# Substitutions in a helical minibinder against glutathione peroxidase

The starting design is a 64-residue minibinder that rests its second and third helices against a eukaryotic glutathione peroxidase, on a surface made largely of loops. Every structure and outcome described here comes from computational prediction, not from measurement.

Target sequence: MASQSKTGSVYDFTVKDARGNDVDLSTYKGKVLLIVNVASQCGLTNSNYTELSQLYEKYKNQGLEILAFPCNQFGGQEPGNNEQILETACTRFKAEFPIFDKVEVNGDNAAPLYKHLKSSKGGLFGDSIKWNFSKFLVDKEGNVVDRYAPTTSPLSIEKDVKKLLGIA

Starting design: MTLEEKFELVLRLMVRVVKQYKSGEISKEEWHRQFDDLMDYAMEHLPANYINRILVIAFEVLNQ

Here is the predicted structure of the unmutated complex.
Amino acid sequence: MASQSKTGSVYDFTVKDARGNDVDLSTYKGKVLLIVNVASQCGLTNSNYTELSQLYEKYKNQGLEILAFPCNQFGGQEPGNNEQILETACTRFKAEFPIFDKVEVNGDNAAPLYKHLKSSKGGLFGDSIKWNFSKFLVDKEGNVVDRYAPTTSPLSIEKDVKKLLGIA
Amino acid sequence: MTLEEKFELVLRLMVRVVKQYKSGEISKEEWHRQFDDLMDYAMEHLPANYINRILVIAFEVLNQ
Repeated sequence: MASQSKTGSVYDFTVKDARGNDVDLSTYKGKVLLIVNVASQCGLTNSNYTELSQLYEKYKNQGLEILAFPCNQFGGQEPGNNEQILETACTRFKAEFPIFDKVEVNGDNAAPLYKHLKSSKGGLFGDSIKWNFSKFLVDKEGNVVDRYAPTTSPLSIEKDVKKLLGIA
Repeated sequence: MTLEEKFELVLRLMVRVVKQYKSGEISKEEWHRQFDDLMDYAMEHLPANYINRILVIAFEVLNQ
């Protein structure tokens, strides 16, 4: 009750997995999270999925989690249903990190998680997500600590991930 | 401006800003502000496939 006065934590949110089941993000407490809106038909898809998978493989057992949220709002580049999206990610791009239910990230119907992410690091920079593969970094306490443009490669984020994980 | 002229303008400006950020000439905060302004213009004036081409080039310049 009084602990909820620490609003502004990603752990206060529930999202849907690809099958429509509720996932309480508090199950990720203690992990560093990289939260990414994804699309299967974007020019940045191959590079981002490849590098996200490389980053995840290296740090998943040291406390990194990558939470991918498909979104069709940028150029209509994620048109499929959750099953098609998951199949592509798993078989074509070999993704092993969680891929959630497709969401909107901008507008009145934006997922509550994304409204929170944008307000946490975007109050003075504008509140909208600008394209596929925008990235948010979350520390072990659930605080949004950084935001990265679509053009920032996942592997270039490695230094920030290591710092939050406490690895030199 | 024609579609191609708009594309070339956005591409030129995006590559310039990426290089300025990569070299340390502008801060991360200023990089985000200028990136967002360019994307707002691009989304208003360019088809998605043109935006993808710009972003692929910018990705390569920033991360090489």

On binder helix 2, Lys28 and Asp40 form salt bridges with target Asp146 and Lys130, while Trp31, His32 and Phe35 lie along the target segment from Arg147 to Pro150. The target's Trp131 is surrounded by binder Met39, Met43, Ala48, Ile51, Asn52 and Leu55. Toward the end of helix 3, Phe59, Leu62 and Asn63 cover the area around target Thr151 and Ser153.

Each variant is built from and compared with the working design, meaning the best one so far.

## Glu29Val + Trp31Tyr

This pair is favored by the calculation and becomes the working design. Binder Glu29 only grazes target Phe125, whereas valine packs against the ring. Binder Trp31 rests on target Ala149, whereas tyrosine offers a hydroxyl and hydrogen-bonds to target Thr151. Either the nonpolar match or the new bond could account for the gain. Elsewhere, binder Lys28 gains a hydrogen bond to the target's Arg147 backbone, and binder Asn52 switches partners from target Trp131 to Gln77.

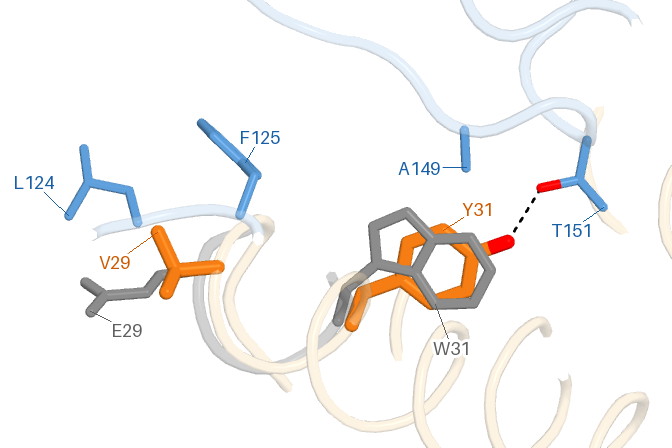
Trp31Tyr and Glu29Val near target Leu124, Phe125, Ala149 and Thr151, with old side chains gray, new ones orange and target residues blue. Here and below, any dashes link polar atoms that lie close in one sampled model; some don't hold up in repeat predictions, and the text doesn't count them.

## Asp36Tyr + Asn63Gln

Together these substitutions are predicted to be severely damaging, and neither is kept. Binder Tyr36 still touches target Lys130 and adds Phe125, but it removes a negative charge beside the lysine. The longer binder Gln63 retains a hydrogen bond to target Ser153 while losing those to the Thr151 and Ser153 backbone. Binder Lys28 and His32 also lose contact with target Tyr148. The cost cannot be assigned to one substitution.

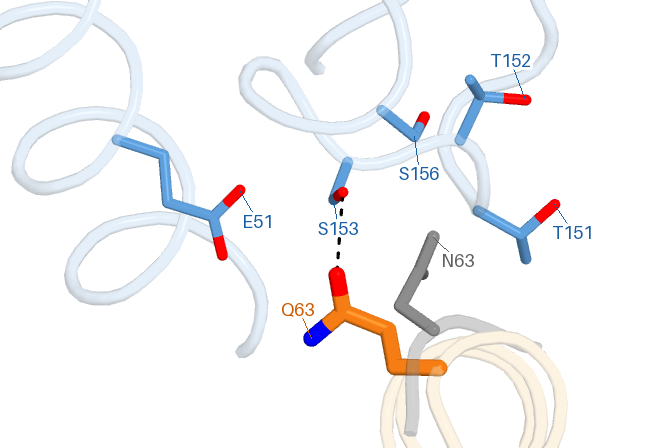
Asn63Gln beside target Thr151, Thr152 and Ser153.

## His32Val

The calculation disfavors this substitution, so histidine stays. Its ring packs against target Phe125, Arg147, Tyr148 and Ala149, while valine only brushes Phe125. In this setting the shorter side chain seems unable to span the gap.

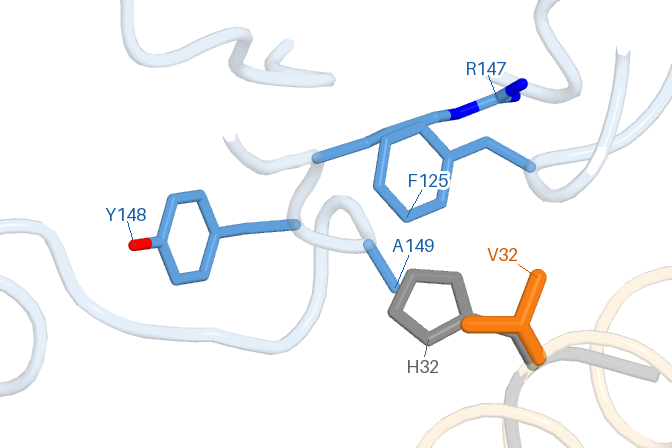
His32Val with target Phe125, Arg147, Tyr148 and Ala149.

## Ala58Ser

Serine is predicted to be tolerated, with no gain, and is not adopted. Both side chains make only glancing contact with target Thr151, and the added hydroxyl finds no steady partner across the interface.

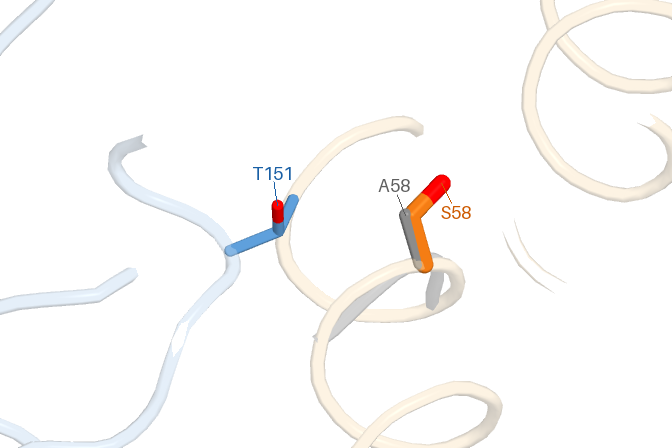
Ala58Ser next to target Thr151.

## Asp40Asn

The prediction is essentially unchanged, and the working design keeps Asp40. Its salt bridge to target Lys130 becomes a hydrogen bond in the variant, suggesting that a neutral polar group can serve here. Contacts also appear from binder Val29 to target Leu124 and from binder Asn52 to target Trp131, and these may offset the lost charge.

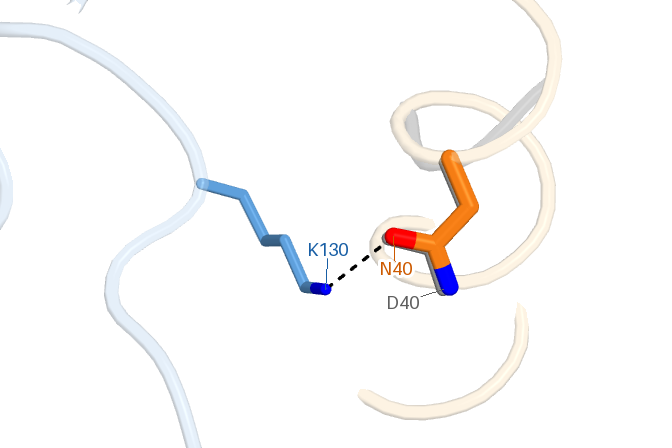
Asp40Asn facing target Lys130.

## Asp36Glu + Phe59Tyr

This variant is disfavored by the calculation and is dropped. Binder Glu36 gains a salt bridge to target Arg147, and Tyr59 keeps the same packing partners as phenylalanine, although binder Leu55 loses target Leu44. The contacts do not clearly explain the result, which shows that an added salt bridge does not guarantee an improvement.

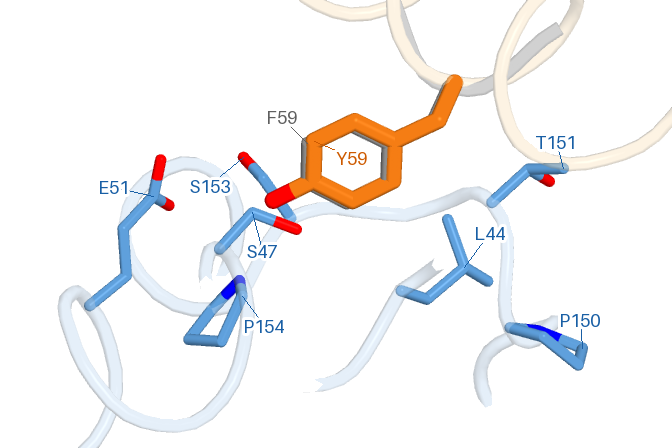
Phe59Tyr among target Leu44, Ser47, Thr151 and Ser153.

## Val17Ala + Val29Glu + Asp37Asn + Glu60Asp

The calculation is indifferent to this set, which is not carried forward. Binder positions 17, 37 and 60 have no lasting contact with the target before or after. Restoring Glu29 gives up the packing against target Phe125, and binder His32 loses target Tyr148 and Ala149. The neutral result hints that Tyr31 matters more than Val29 in the earlier gain, though the accompanying substitutions leave this uncertain.

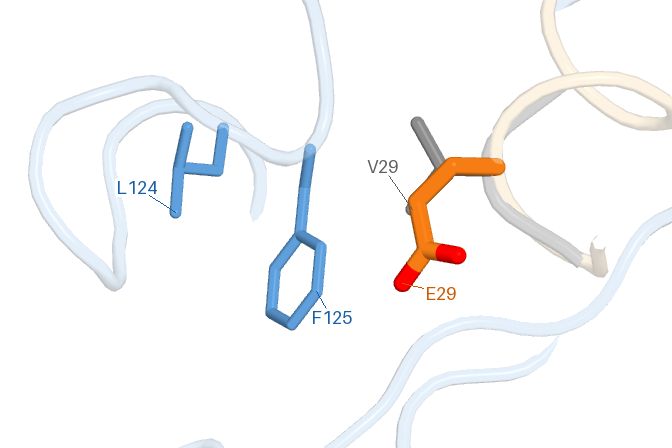
Val29Glu near target Leu124 and Phe125.

## Asn52Asp

Aspartate is predicted to be advantageous and joins the working design. Binder Asn52 lies against target Gly43 and hydrogen-bonds to Gln77. Asp52 keeps both contacts, adds packing against target Cys42, and forms hydrogen bonds with the target's Gly43 backbone and Trp131.

A backbone NH, a glutamine amide and an indole NH can all donate hydrogen bonds. A carboxylate, which accepts through both oxygens, probably suits this site better than an amide of nearly the same shape.

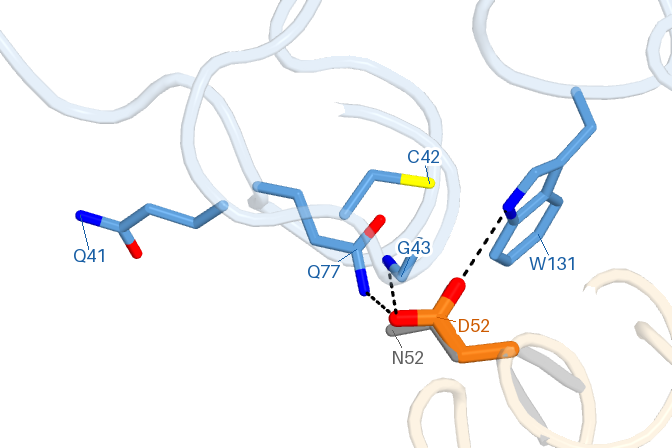
Asn52Asp with target Cys42, Gly43, Gln77 and Trp131.

## Asp40Thr + Leu55Trp + Leu62Ala + Asn63Leu

This combination is strongly disfavored by the calculation and is discarded. The binder cannot be placed reliably, so its new contacts are unknown. The original residues supply a salt bridge to target Lys130, packing against target Leu44, Trp131 and Thr151, and hydrogen bonds around target Ser153. Lost polar partners and crowding by tryptophan are plausible causes, but neither is tested separately here.

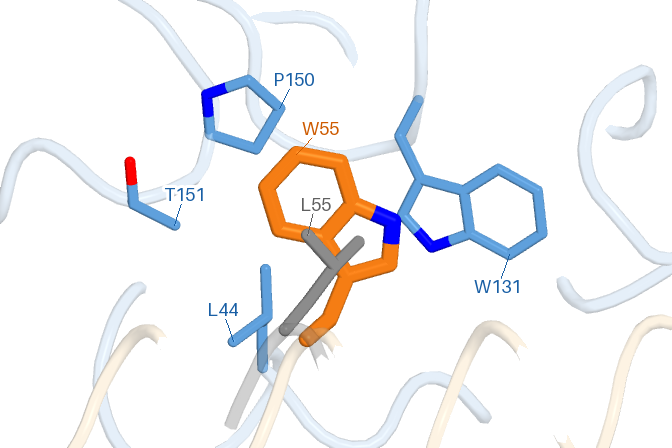
Leu55Trp with target Leu44, Trp131, Pro150 and Thr151.

## Lys22Arg + Phe59Gln

The pair is predicted to be tolerated but brings no advantage, so the working design stands. Binder position 22 makes no steady contact. Phe59 packs against target Leu44, Ser47, Thr151 and Ser153, whereas glutamine keeps the Thr151 contact and hydrogen-bonds to Ser47. Binder Asn63 loses its bonds to the target backbone and its packing against Ser153. The new hydrogen bond may compensate for these losses.

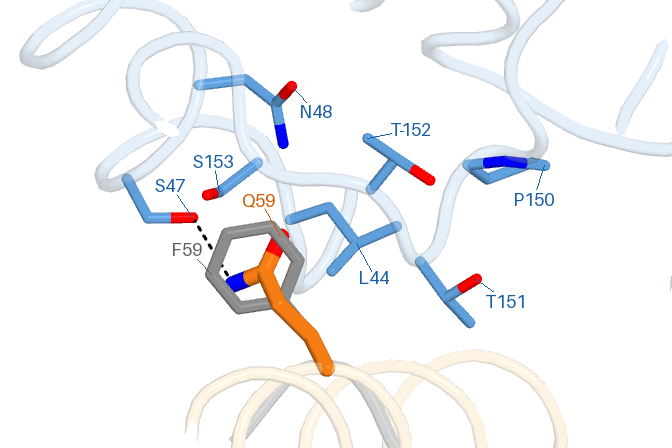
Phe59Gln among target Leu44, Ser47, Thr151 and Ser153.

## His32Val + Phe59Gln

Here the predicted damage is large, and the variant is rejected. Binder Val32 loses the histidine's packing and its hydrogen bond to the target's Arg147 backbone. Binder Gln59 again bonds to target Serine 47, with the same losses at binder Asn63. One reading is that a looser helix 3 is affordable only while helix 2 holds firmly.

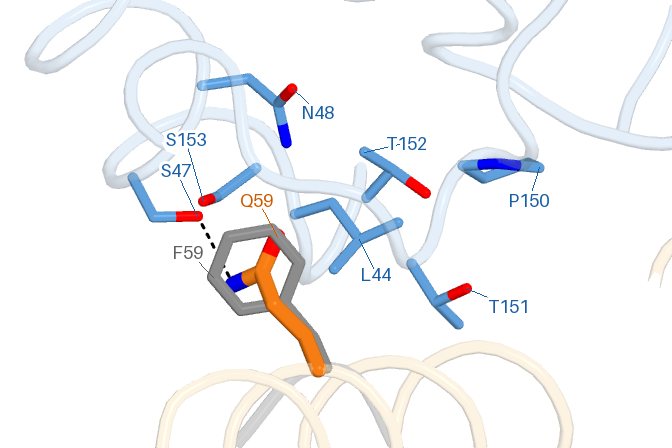
Phe59Gln, in the variant that also carries His32Val, near target Leu44, Ser47 and Thr151.

## His32Val in the presence of Asp52

Alone, valine is again disfavored by the calculation and is not kept. It makes no steady contact where histidine reaches target Phe125 and Arg147 through Ala149. The penalty is smaller than in the preceding pair, which suggests that binder Gln59 carries a cost once His32 is gone.

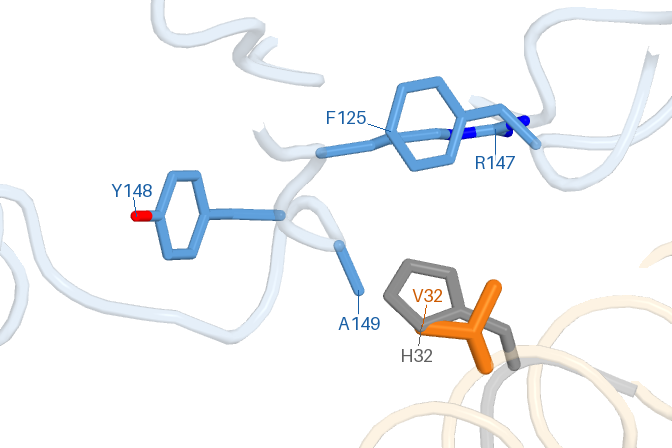
His32Val opposite target Phe125 and Arg147 through Ala149.

## Glu5Gln

This substitution comes out neutral in the calculation and is left behind. Position 5 lies on binder helix 1, where neither the acid nor the amide engages the target.

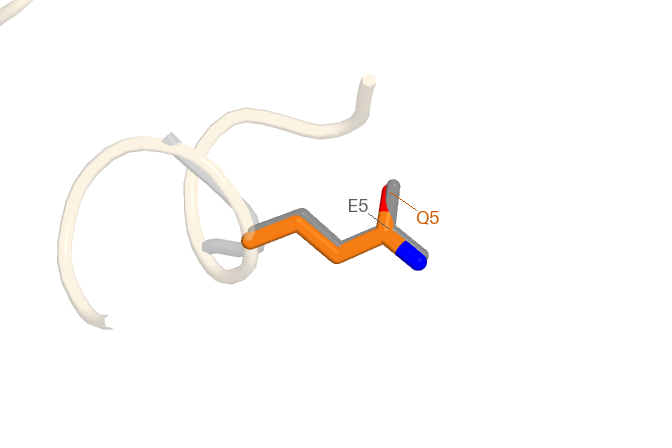
Glu5Gln, with no target residue close enough to be drawn.

## Gln20Ala + Lys28Asn + His32Val + Met43Thr

The calculation favors this set, and all four substitutions enter the working design. Binder Asn28 replaces the salt bridge to target Asp146 with a hydrogen bond, keeps the bond to the Arg147 backbone, and packs against Tyr148 instead of Phe125. Binder Val32 lacks the histidine's backbone bond but now packs against target Arg147 and Tyr148. Binder Thr43 keeps target Trp131 and releases Lys130, while position 20 remains out of contact.

Neighboring contacts change too. Binder Asp36 gains a salt bridge to target Arg147, and binder Tyr31 and Asp40 add packing against target Ala149 and Lys130, though binder Asp52 loses its bond to target Trp131. Shortening several side chains together may let helix 2 settle so that valine can reach the target. No single substitution can be given the credit.

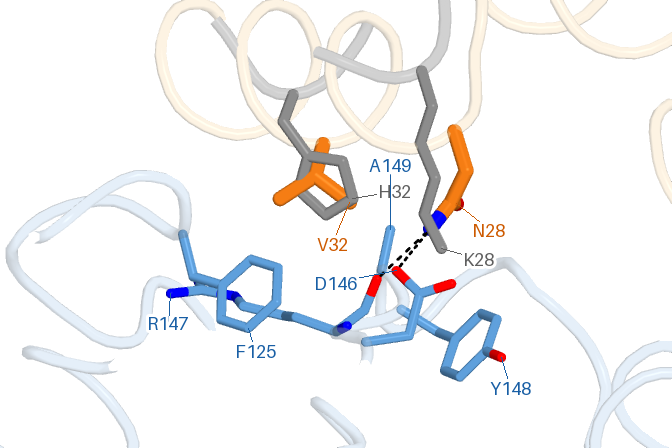
His32Val and Lys28Asn with target Phe125, Asp146, Arg147 and Tyr148.

## Asn63Phe

Phenylalanine is predicted to be damaging, so Asn63 remains. The ring still rests against target Ser153, but it cannot reproduce the amide's hydrogen bonds to that side chain or to the backbone of Thr151 and Ser153. Packing alone appears to be a poor exchange at this polar loop.

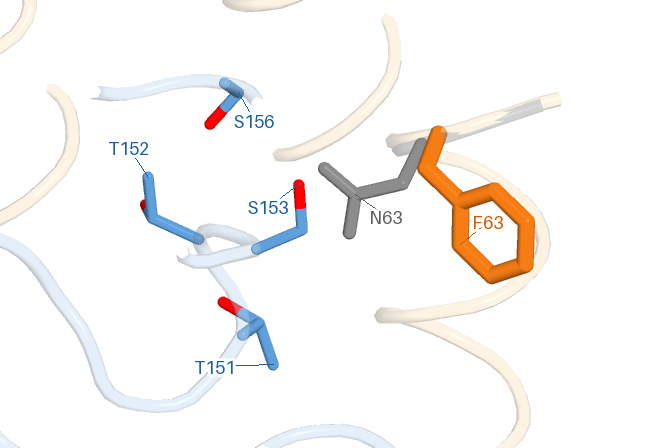
Asn63Phe beside target Thr151, Thr152, Ser153 and Ser156.

## Phe35Gly + Phe59Met

The calculation disfavors the pair, and both phenylalanines stay. Glycine at binder position 35 removes the packing against target Ala149 and Pro150, and it generally destabilizes helices. Binder Met59 holds target Thr151 and Ser153 but loses Leu44 and Ser47, while binder Asn63 loses its bond to the Ser153 side chain. Either substitution could be responsible.

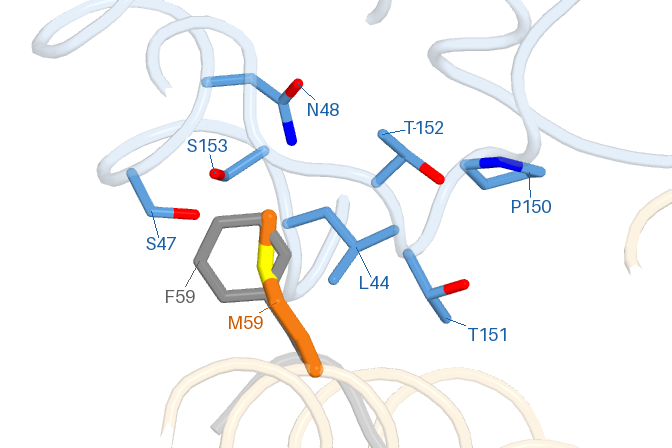
Phe59Met among target Leu44, Ser47, Thr151 and Ser153.

## Phe59Leu

Leucine is predicted to be damaging and is not adopted. It keeps target Leu44 and Thr151 but loses Ser47 and Ser153, and binder Asn63 again loses its bond to the Ser153 side chain. Hydrophobicity alone seems insufficient, since leucine has neither the ring's breadth nor glutamine's ability to bond to target Ser47.

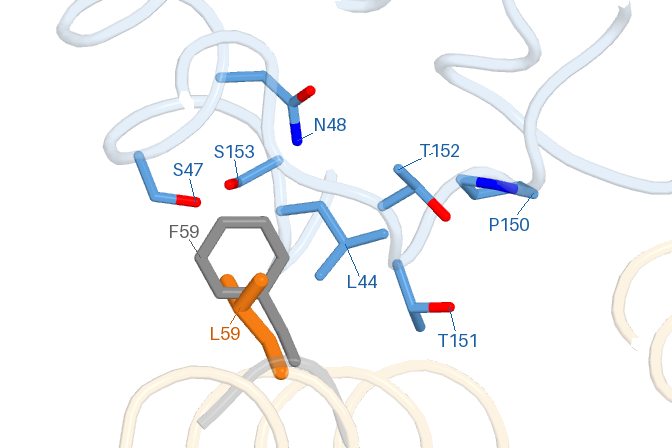
Phe59Leu with target Leu44, Ser47, Thr151 and Ser153.

## Tyr21Phe + Val32Leu + Met39Ile + Asp52Trp

This variant is heavily disfavored by the calculation and is set aside. Binder Trp52 still touches target Gly43 but forfeits the hydrogen bonds to its backbone and to Gln77. Binder Ile39 loses target Trp131, and the salt bridge from binder Asp36 to target Arg147 disappears. Binder Leu32 adds target Ala149, while position 21 only skims target Thr152 either way. Losing the carboxylate probably contributes, given its earlier benefit, but its share is unknown.

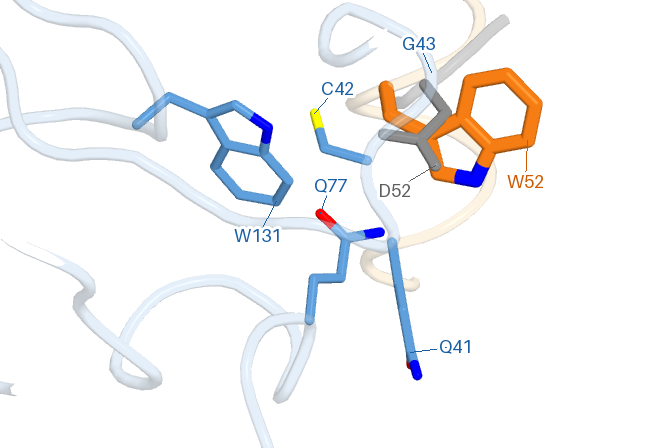
Asp52Trp with target Cys42, Gly43, Gln77 and Trp131.

## The resulting design

The best design overall carries Gln20Ala + Lys28Asn + Glu29Val + Trp31Tyr + His32Val + Met43Thr + Asn52Asp. The calculation favors it over the starting design by a wide margin, and its interface is predicted with confidence.

Final design: MTLEEKFELVLRLMVRVVKAYKSGEISNVEYVRQFDDLMDYATEHLPANYIDRILVIAFEVLNQ

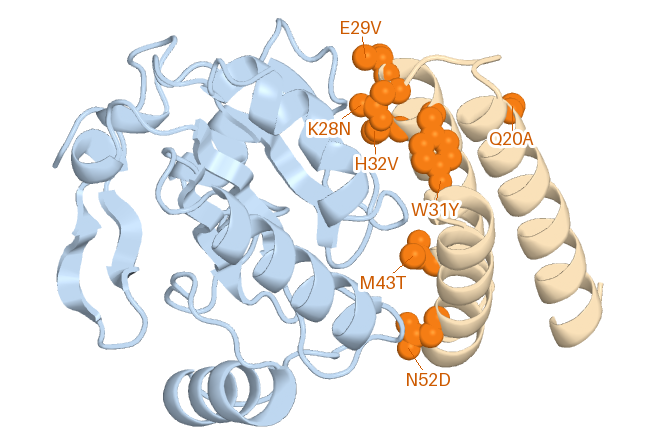
The whole final complex, with the target pale blue, the binder pale orange and side chains that differ from the start as orange spheres.

## What this target wants from a binder

On helix 2, the predictions favor hydrogen-bonding side chains at binder positions 28 and 31, directed at target Asp146, the Arg147 backbone and Thr151. Position 32 does better with histidine than valine unless other substitutions accompany it, as in the favored set containing Asn28 and Thr43. Binder Phe35 covers target Ala149 and Pro150. Acids at binder positions 36 and 40 meet target Arg147 and Lys130, though an amide is tolerated at 40.

Around target Trp131, the favored design retains nonpolar packing from binder Met39, Ala48, Ile51 and Leu55. The clearest single predicted gain is a small carboxylate at binder position 52, facing target Gly43 and Gln77. Farther along helix 3, the predictions favor phenylalanine at 59, with glutamine a context-dependent alternative, and a short amide at 63 for the target loop from Thr151 to Ser153.

The predictions argue against leucine at 59, phenylalanine at 63 and an isolated His32Val. Glycine at 35, tyrosine at 36, tryptophan at 52 or 55, tyrosine or methionine at 59, and glutamine or leucine at 63 also call for caution, although they appear only in disfavored combinations.